Stepwise editing of an antibody Fv against ureidoglycolate lyase

The target was ureidoglycolate lyase from Eubacteriales: MREIKVSELTLEEFKPFGSFARMINPTARGNGVGGMAFYADLEILELGDTHAAAFSTTRVTNQMKPVIVALERHSHCGEGILSLDGDMLVYFAPAGAEYPKALEELKAFRVPAGVMLTIRPGVWHCMPFTVDTEVINVLNVLPERTYANDCEMHLLEEKDRTAIVC

The starting Fv comprised heavy (HC) and light (LC) variable domains, each numbered sequentially: VH: EVQLVESGGGLVQPGGSLRLSCAASGFDFELSTIHWVRQAPGKGLEWVAEFFSYSRKLYYADSVKGRFTISADTSKNTAYLQMNSLRAEDTAVYYCARSKEAETVDDEPNHIDYWGQGTLVTVSS VL: DIQMTQSPSSLSASVGDRVTITCRASQSVGNRLAWYQQKPGKAPKLLIYSASSLQSGVPSRFSGSRSGTDFTLTISSLQPEDFATYYCQQYASITLTFGQGTKVEIK

The predicted pose of the binder on its target:
Amino acid sequence: MREIKVSELTLEEFKPFGSFARMINPTARGNGVGGMAFYADLEILELGDTHAAAFSTTRVTNQMKPVIVALERHSHCGEGILSLDGDMLVYFAPAGAEYPKALEELKAFRVPAGVMLTIRPGVWHCMPFTVDTEVINVLNVLPERTYANDCEMHLLEEKDRTAIVC
Amino acid sequence: EVQLVESGGGLVQPGGSLRLSCAASGFDFELSTIHWVRQAPGKGLEWVAEFFSYSRKLYYADSVKGRFTISADTSKNTAYLQMNSLRAEDTAVYYCARSKEAETVDDEPNHIDYWGQGTLVTVSS
Amino acid sequence: DIQMTQSPSSLSASVGDRVTITCRASQSVGNRLAWYQQKPGKAPKLLIYSASSLQSGVPSRFSGSRSGTDFTLTISSLQPEDFATYYCQQYASITLTFGQGTKVEIK
């Protein structure tokens, strides 16, 4: 079985895929008065030609082993990805990579709860995994009806399935 | 050997337009924030705008909102400041400046660490 | 916007003097404060970041400190090349703001 290692979540390592920011207790610059602070534009999502975003939830249970079995992409929009309640393992390949060559460019990351990812249009990804909890709830932000209108999905052959190792 | 070189300054009439350029080298342009800071003759420093190409974040000072537009061309490592509806109080030396962005989710925001030499904009009848 | 108030606006000093410049923020900025030196006709130069961290290549006679919203730049023994204008600048807010500047002149 193919294997990939977890990369450190840094701007340099994540640059091919998108950006990220802490939504819980942000370290970014903010504006505030008294007991309130506002952190504008921590992440910016590309919506493409649509003007409406949809907020969806992916509930993930512990799979015992984090094995990548599918890849998908959305070519005309980005995606916001935020775990609400536990660390997640995620994986991506760059937008310019075509399937099946995209398999060779996969990188995996451990992302803390409360950190939002925004991935660029065309970035390959799929189901996140739990790390040290039995369940996580992941917020996905996309244009409305993206799964109907802008989703290319590939189920991996058994020889191409890829384990994420720490 | 970080370098920031401004150009495009000159004399312009009130209500006119001017485009400043900032050519950058010696650092990862996309992973840095480019700032414009101006200084009127004999006066202090005033931050004008910033652009972070990586996440496409941009911010403007209230004094220039709606009149100035900051942008960048990452293939040329160049930032731009499009200045429209210019006023006499926009007369200043305009500096291009850089700050590195934080590497991880736990890092603090960074200060401006490098400045260009400035380009003079004079708005006068 | 966070207002940064520097004092004094100018001072005269002799080579070898200890010089102190203060900067007060109108609200908390944490340690997100930098000090810059500017000589006539030149771009500003970073001296201190994070309130008290000395930038590489800056002489150790420069130091910065914080007490709440009050910040201090100290030059322990003024040198001829230190006659310049000094600015504090906060980078806690989305809108970055500078103090009005302090001109250090030869007595």
């Amino acid at each position: 079985m193919r294997e990939i290692k977890v990369s450190e979540l840094t701007l340099e390592e994540f640059k091919p895929f998108g950006s990220f920011a802490r939504m819980i207790n942000p370290t970014a610059r903010g504006n505030g008065v008294g007991g309130m602070a506002f952190y504008a534009d921590l992440e910016i999502l590309e919506l493409g030609d649509t003007h409406a975003a949809a907020f969806s939830t992916t509930r993930v249970t512990n799979q015992m082993k984090p094995v990548i079995v599918a890849l998908e992409r959305h070519s005309h929009c980005g995606e916001g990805i935020l775990s609400l309640d536990g660390d997640m393992l995620v994986y991506f390949a760059p937008a310019g990579a075509e399937y099946p060559k995209a398999l060779e460019e996969l990188k995996a990351f451990r992302v803390p709860a409360g950190v939002m990812l925004t991935i660029r249009p065309g970035v390959w990804h799929c189901m996140p995994f739990t790390v040290d909890t039995e369940v996580i709830n992941v917020l996905n932000v996309l244009p409305e009806r993206t799964y109907a209108n802008d989703c290319e999905m590939h189920l991996l052959e058994e020889k191409d399935r890829t384990a994420i190792v720490c | 050997e970080v370098q920031l070189v401004e150009s495009g300054g000159g004399l312009v009439q009130p209500g006119g337009s001017l485009r400043l350029s900032c050519a950058a080298s010696g650092f990862d342009f996309e992973l840095s924030t480019i700032h414009w800071v101006r200084q009127a003759p004999g006066k202090g420093l005033e931050w004008v705008a910033e652009f972070f190409s990586y996440s496409r974040k941009l911010y403007y000072a209230d004094s220039v909102k709606g009149r100035f537009t900051i942008s960048a061309d990452t293939s040329k490592n160049t930032a731009y400041l499009q200045m429209n509806s210019l006023r006499a109080e926009d007369t200043a030396v305009y500096y291009c400046a850089r700050s590195k962005e934080a590497e991880t989710v736990d890092d603090e925001p960074n200060h401006i660490d490098y400045w260009g030499q400035g380009t003079l904009v004079t708005v006068s009848s | 916007d966070i207002q940064m108030t520097q004092s004094p606006s100018s001072l005269s000093a002799s080579v070898g003097d200890r010089v102190t410049i203060t900067c007060r923020a109108s609200q908390s900025v944490g340690n997100r404060l930098a000090w810059y030196q500017q000589k006539p006709g030149k771009a500003p130069k970073l001296l201190i970041y994070s309130a008290s961290s000395l930038q590489s290549g800056v002489p150790s006679r420069f130091s910065g400190s914080r007490s709440g919203t009050d910040f201090t730049l100290t030059i322990s023994s003024l040198q001829p090349e230190d006659f310049a204008t000094y600015y504090c600048q906060q980078y806690a807010s989305i809108t970055l703001t500078f103090g009005q500047g302090t001109k250090v002149e030869i007595k």

The structures and binding effects described here, however plausible, were computed and not measured.

The first step introduced HC Val105→Ile, which was predicted to bind on par with the starting design. In CDR-H3, valine had rested against target Phe20, Arg22 and Val115. The larger isoleucine also reached target Pro112, but a backbone hydrogen bond to target Thr27 was lost, possibly offsetting the gain. The starting design remained the incumbent.

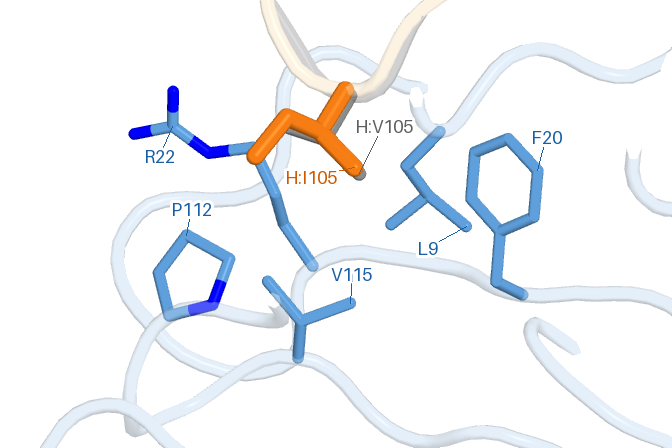
HC Val105→Ile near target Phe20, Arg22, Pro112 and Val115, with the old side chain gray, the new one orange and target residues blue. Only one of the repeated predictions is pictured each time, with dashes for its possible hydrogen bonds; a bond that most other predictions lack is treated as absent in the text.

For HC Lys57→Trp with HC Glu108→His, predicted binding was lower, and the pair was dropped. The CDR-H2 lysine had hydrogen-bonded to the target backbone at Asp41 and Leu42, whereas tryptophan only lay against target Ala40 and Asp41. HC position 108 grazed target Thr27 either way. Light-chain hydrogen bonds to target Ala28 and Gly30 also disappeared, suggesting a disturbance beyond the edited sites.

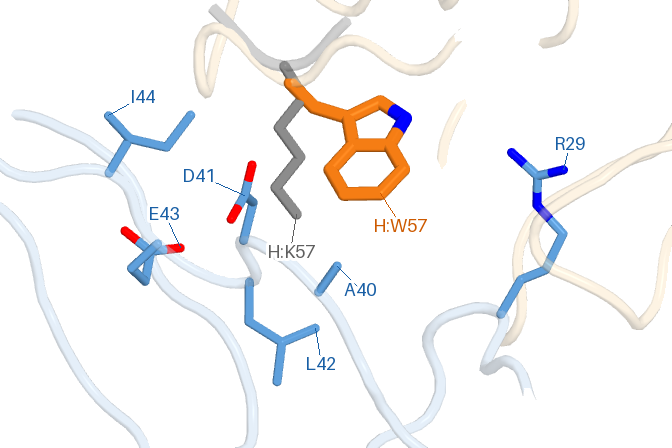
HC Lys57→Trp near target Ala40, Asp41 and Leu42.

With HC Leu31→Pro and HC Phe52→Val, the modelled interface was about as favorable as that of the incumbent, which was retained. In CDR-H1, leucine had touched Glu12 and Lys15 of a target helix, while proline touched Leu11 of that helix instead. Valine gave up the phenylalanine's marginal contact with target Leu11. HC Asp28 and HC Glu30 both lost salt bridges to target Lys15, so those bridges may have contributed little.

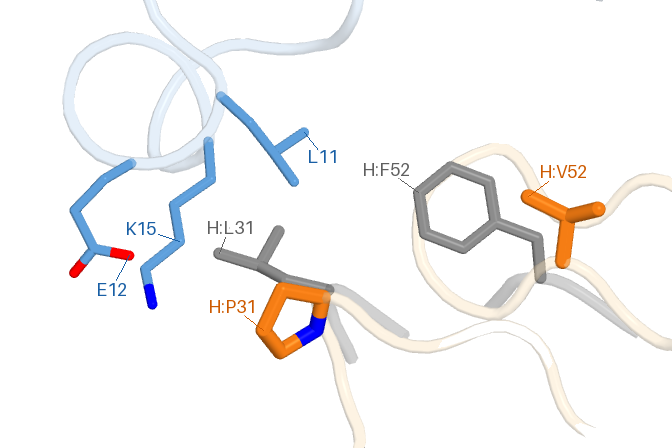
HC Leu31→Pro and HC Phe52→Val near target Leu11, Glu12 and Lys15.

Calculations indicated that HC Asp28→Glu with HC Tyr59→Glu was neutral toward complex formation, and neither edit was kept. The longer acid at HC position 28 preserved the salt bridge to target Lys15. Glutamate at HC position 59 lost the tyrosine's hydrogen bond to the backbone of target Ala40, which suggested that this bond was dispensable.

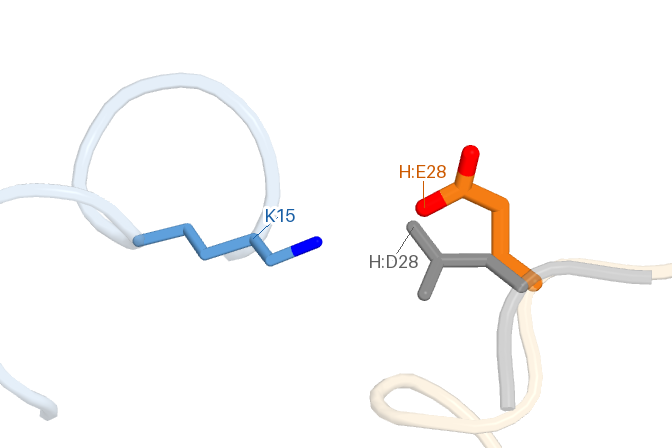
HC Asp28→Glu near target Lys15.

Binding was next evaluated for HC Glu50→Gln with LC Arg32→Asn, which were predicted to hurt it severely and were discarded. The glutamate had formed a salt bridge with target Arg29, which the neutral glutamine scarcely contacted. The CDR-L1 arginine had hydrogen-bonded to the target backbone at Thr27 and Ala28, but the shorter asparagine made no lasting contact. The backbone bond from LC Ala92 to target Gly30 also broke, and new bonds from HC Asn110 and LC Tyr91 to target Arg29 apparently did not compensate. Both edits loosened the hold on the same target loop, and their shares could not be separated.

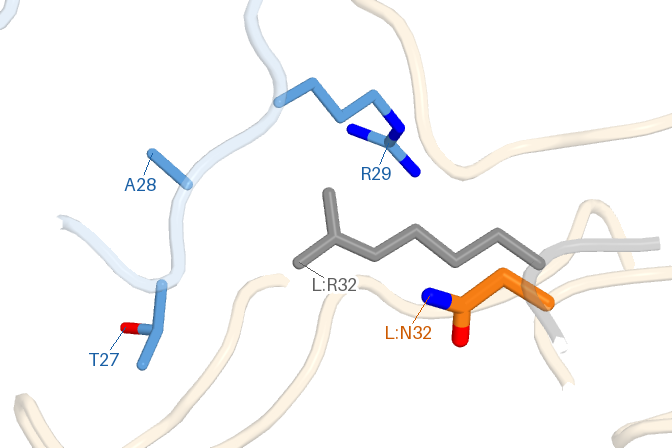
LC Arg32→Asn near target Thr27, Ala28 and Arg29.

HC Tyr54→Phe with HC Lys57→Arg gave a better predicted binder, which became the incumbent. Phenylalanine kept the ring's contacts with target Leu11, Lys15, Gly18 and Ser19 but, lacking a hydroxyl, lost the hydrogen bond to the Gly18 backbone. Arginine gave up the lysine's hydrogen bonds and lay near the similarly charged target Arg29, while LC Ser93 lost its bond to target Asn31. These contacts did not explain the improvement.

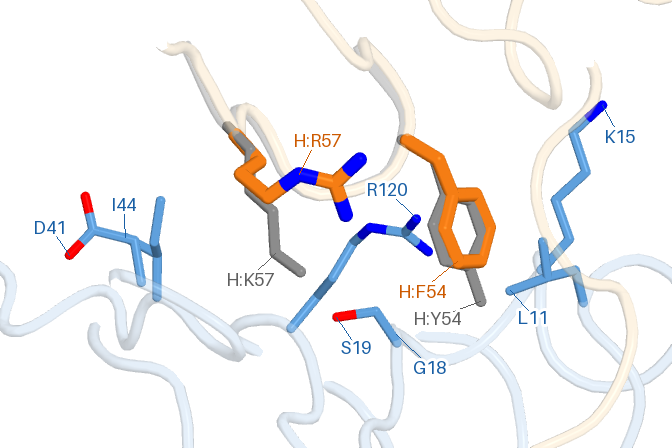
HC Tyr54→Phe and HC Lys57→Arg near target Leu11, Lys15, Gly18, Ser19 and Asp41.

For HC Arg57→Phe with LC Leu96→Thr, computed binding was much lower, and the incumbent stood. Phenylalanine removed the positive charge near target Arg29 and settled against target Asp41. In CDR-L3, the smaller, polar threonine lost most of the leucine's contact with target Arg29. Hydrogen bonds to the target backbone at Gly30, Gly32 and Ala40 were lost elsewhere, although LC Ile94 formed a new one with Gly30. Both aromatic substitutions at HC position 57 had thus accompanied a decline, but neither was tested alone.

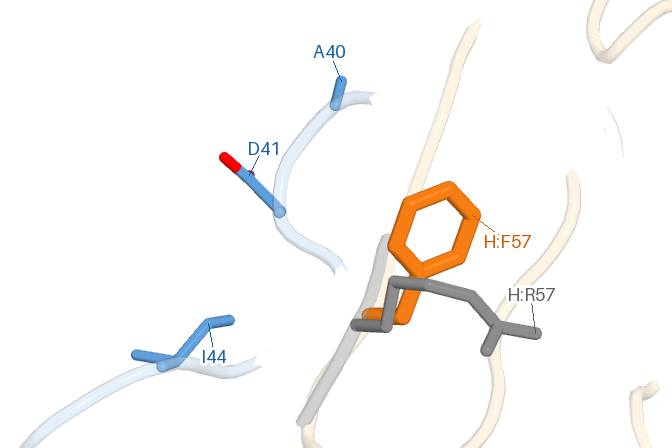
HC Arg57→Phe near target Ala40, Asp41 and Ile44.

With HC Leu31→Ile, the modelled interface was more favorable than the incumbent's, and the edit was carried forward. Leucine had contacted target Leu11 and Glu12 in the incumbent, whereas isoleucine contacted Leu11 and Lys15, about one helical turn apart. HC Phe54 also gained contacts with target Phe14 and Phe20, though LC Ile94 no longer leaned on target Arg29. Because this edit came alone, the gain could be assigned to it. Branching closer to the backbone probably fitted the helix better and let the nearby ring seat more fully.

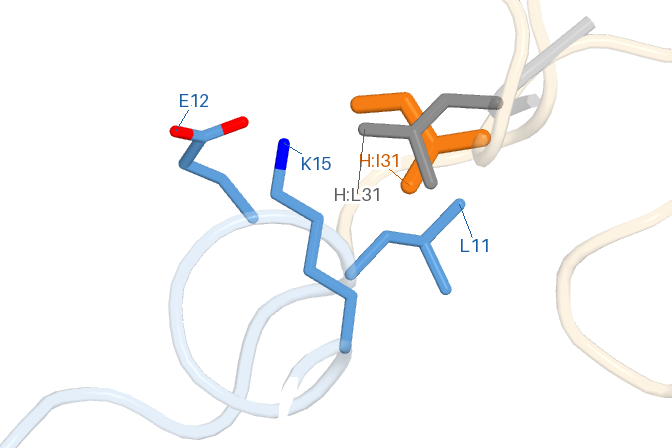
HC Leu31→Ile near target Leu11, Glu12 and Lys15.

Calculations indicated that HC Glu50→Arg with HC Glu103→Phe strongly disfavored complex formation, and both edits were rejected. The variant could not be placed reliably on the target, so its contacts were unknown. In the incumbent, HC Glu50 had paired with target Arg29, and HC Glu103 had shared a backbone hydrogen bond with target Leu11. Charge reversal beside target Arg29 was a plausible cause, consistent with the earlier glutamine variant, but the phenylalanine may also have contributed.

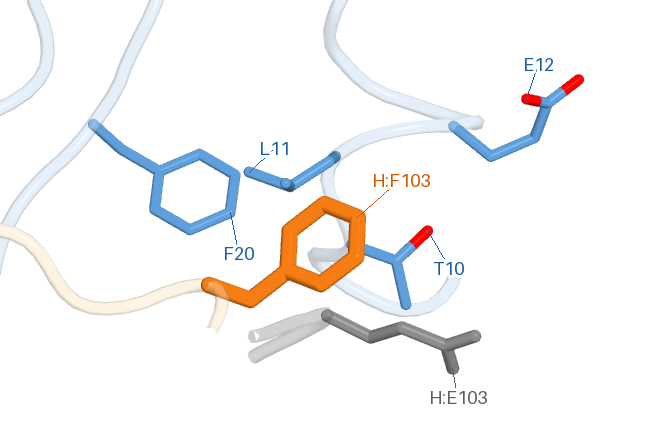
HC Glu103→Phe, superimposed on the earlier design's pose, near target Thr10, Leu11, Glu12 and Phe20.

Binding was then evaluated for LC Tyr91→Gln with LC Ile94→Glu, which were expected to weaken it greatly and were not adopted. LC position 91 only brushed target Arg29 before and after. Isoleucine had lain against target Gly30, Asn31 and Ala40, with backbone hydrogen bonds to Arg29 and Asn31. Glutamate kept only the Arg29 bond and the packing against Asn31, and HC Pro109 also lost contact with target Arg29. A carboxylate was probably ill suited to a site that had accommodated a nonpolar side chain, although loss of the tyrosine could have mattered too.

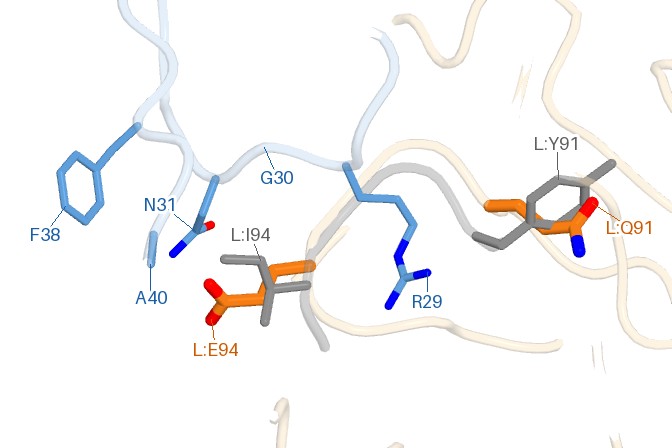
LC Ile94→Glu and LC Tyr91→Gln near target Arg29, Gly30, Asn31 and Ala40.

HC Tyr59→Ala with HC Glu101→Tyr left predicted binding level with the incumbent's, and the pair was set aside. Alanine lost the contacts with target Ala40, while the new CDR-H3 tyrosine made fuller contact with target Leu11 than glutamate had. HC Arg57 gained hydrogen bonds to the target backbone at Arg29 and Ala40, perhaps standing in for the missing ring, and HC Asp107 lost its bond to target Thr27. HC Tyr59 again appeared replaceable.

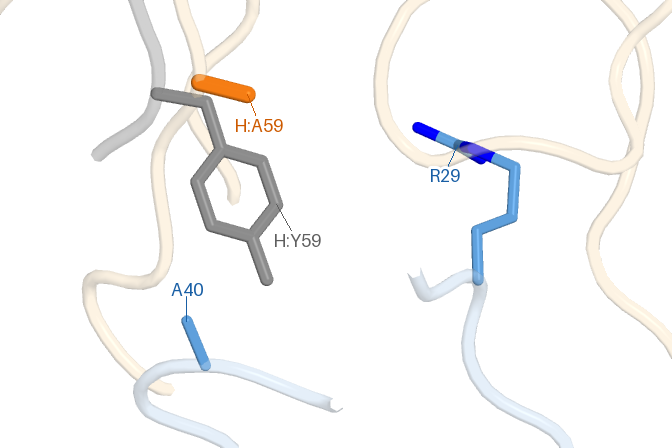
HC Tyr59→Ala near target Arg29 and Ala40.

For HC Ser99→Thr with HC Asp107→Glu, predicted binding was higher, and this variant became the incumbent. Neither CDR-H3 position changed its own contacts: HC position 99 had no persistent contact with the target, and HC position 107 kept its backbone hydrogen bond to target Thr27. However, HC Glu103 gained packing and a further hydrogen bond with target Leu11, and HC Arg57 came to rest against target Asp41. The benefit may therefore have come from a shift in the loop, attributable to either edit or both.

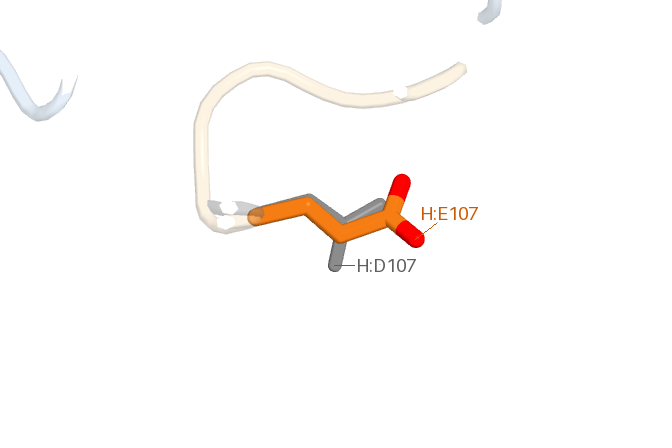
HC Asp107→Glu, with no target residue close enough to be drawn.

With HC Glu30→Asp, the modelled interface was about equal to the incumbent's, and the edit was not kept. Glutamate had lain along target Lys15 and formed a salt bridge with target Arg120. The shorter aspartate lost the bridge and hardly reached Lys15, again suggesting that the CDR-H1 ion pairs added little.

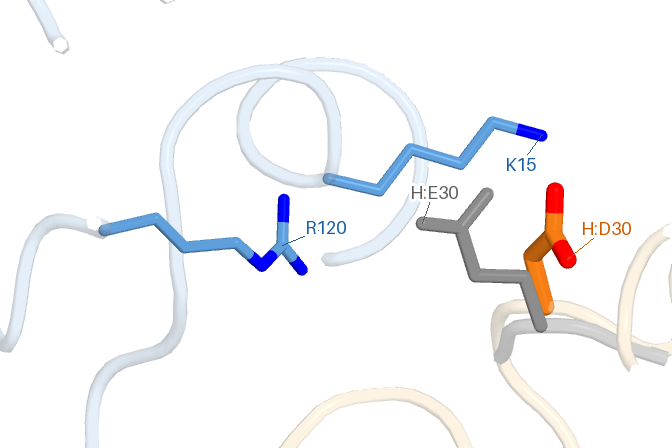
HC Glu30→Asp near target Lys15 and Arg120.

Calculations indicated that LC Gln27→Asn neither favored nor disfavored complex formation, so this step left the incumbent unchanged. The CDR-L1 glutamine had hydrogen-bonded to the backbone of target Gly32. Asparagine, one methylene shorter, made no stable contact, implying that the bond was of minor value.

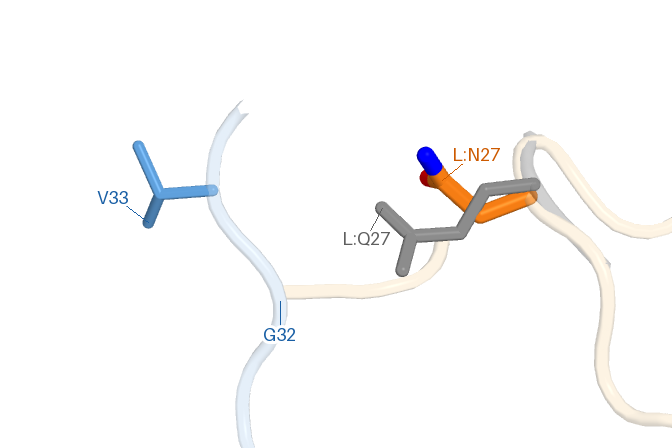
LC Gln27→Asn near target Gly32 and Val33.

The best design overall carried HC Leu31→Ile, HC Tyr54→Phe, HC Lys57→Arg, HC Ser99→Thr and HC Asp107→Glu, with the light chain unchanged. It was predicted to bind far better than the starting design, and its interface was modelled with confidence.

Its sequence was: VH: EVQLVESGGGLVQPGGSLRLSCAASGFDFEISTIHWVRQAPGKGLEWVAEFFSFSRRLYYADSVKGRFTISADTSKNTAYLQMNSLRAEDTAVYYCARTKEAETVDEEPNHIDYWGQGTLVTVSS VL: DIQMTQSPSSLSASVGDRVTITCRASQSVGNRLAWYQQKPGKAPKLLIYSASSLQSGVPSRFSGSRSGTDFTLTISSLQPEDFATYYCQQYASITLTFGQGTKVEIK

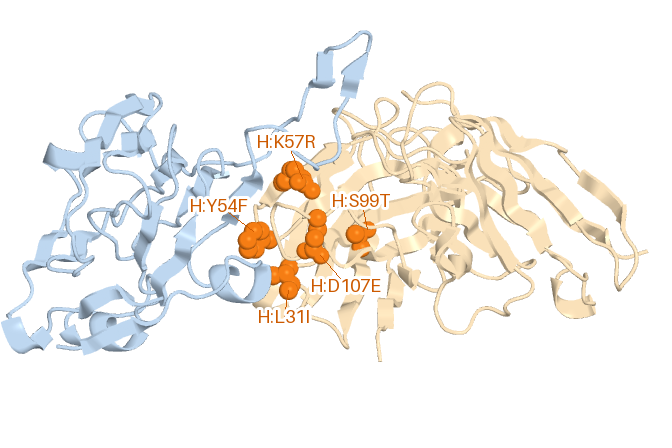
The whole final complex, with the target pale blue, the binder pale orange and side chains that differ from the start shown as orange spheres.

Taken together, the predictions favored a binder that gripped the target segment from Thr27 to Asn31. The preferred arrangement had an acid at HC position 50 opposite target Arg29, a long hydrogen-bond donor at LC position 32, and aliphatic side chains at LC positions 94 and 96. Every large loss involved one of these positions, although always in a paired edit. On the target helix around Leu11 and Lys15, the predictions favored nonpolar packing by isoleucine at HC position 31 and phenylalanine at HC position 54, the latter introduced together with HC Arg57. In CDR-H3 they favored HC Thr99 paired with HC Glu107, in a loop that placed HC Glu103 on target Leu11, a branched nonpolar residue at HC position 105 against target Phe20 and Val115, and the untested HC Asp106 opposite target Arg22.

HC positions 28, 30 and 59 and LC position 27 tolerated the substitutions tried. The changes to avoid, as far as paired edits could show, were neutralizing or reversing the charge facing target Arg29, shortening LC Arg32, making LC position 94 or 96 polar, and placing an aromatic ring at HC position 57.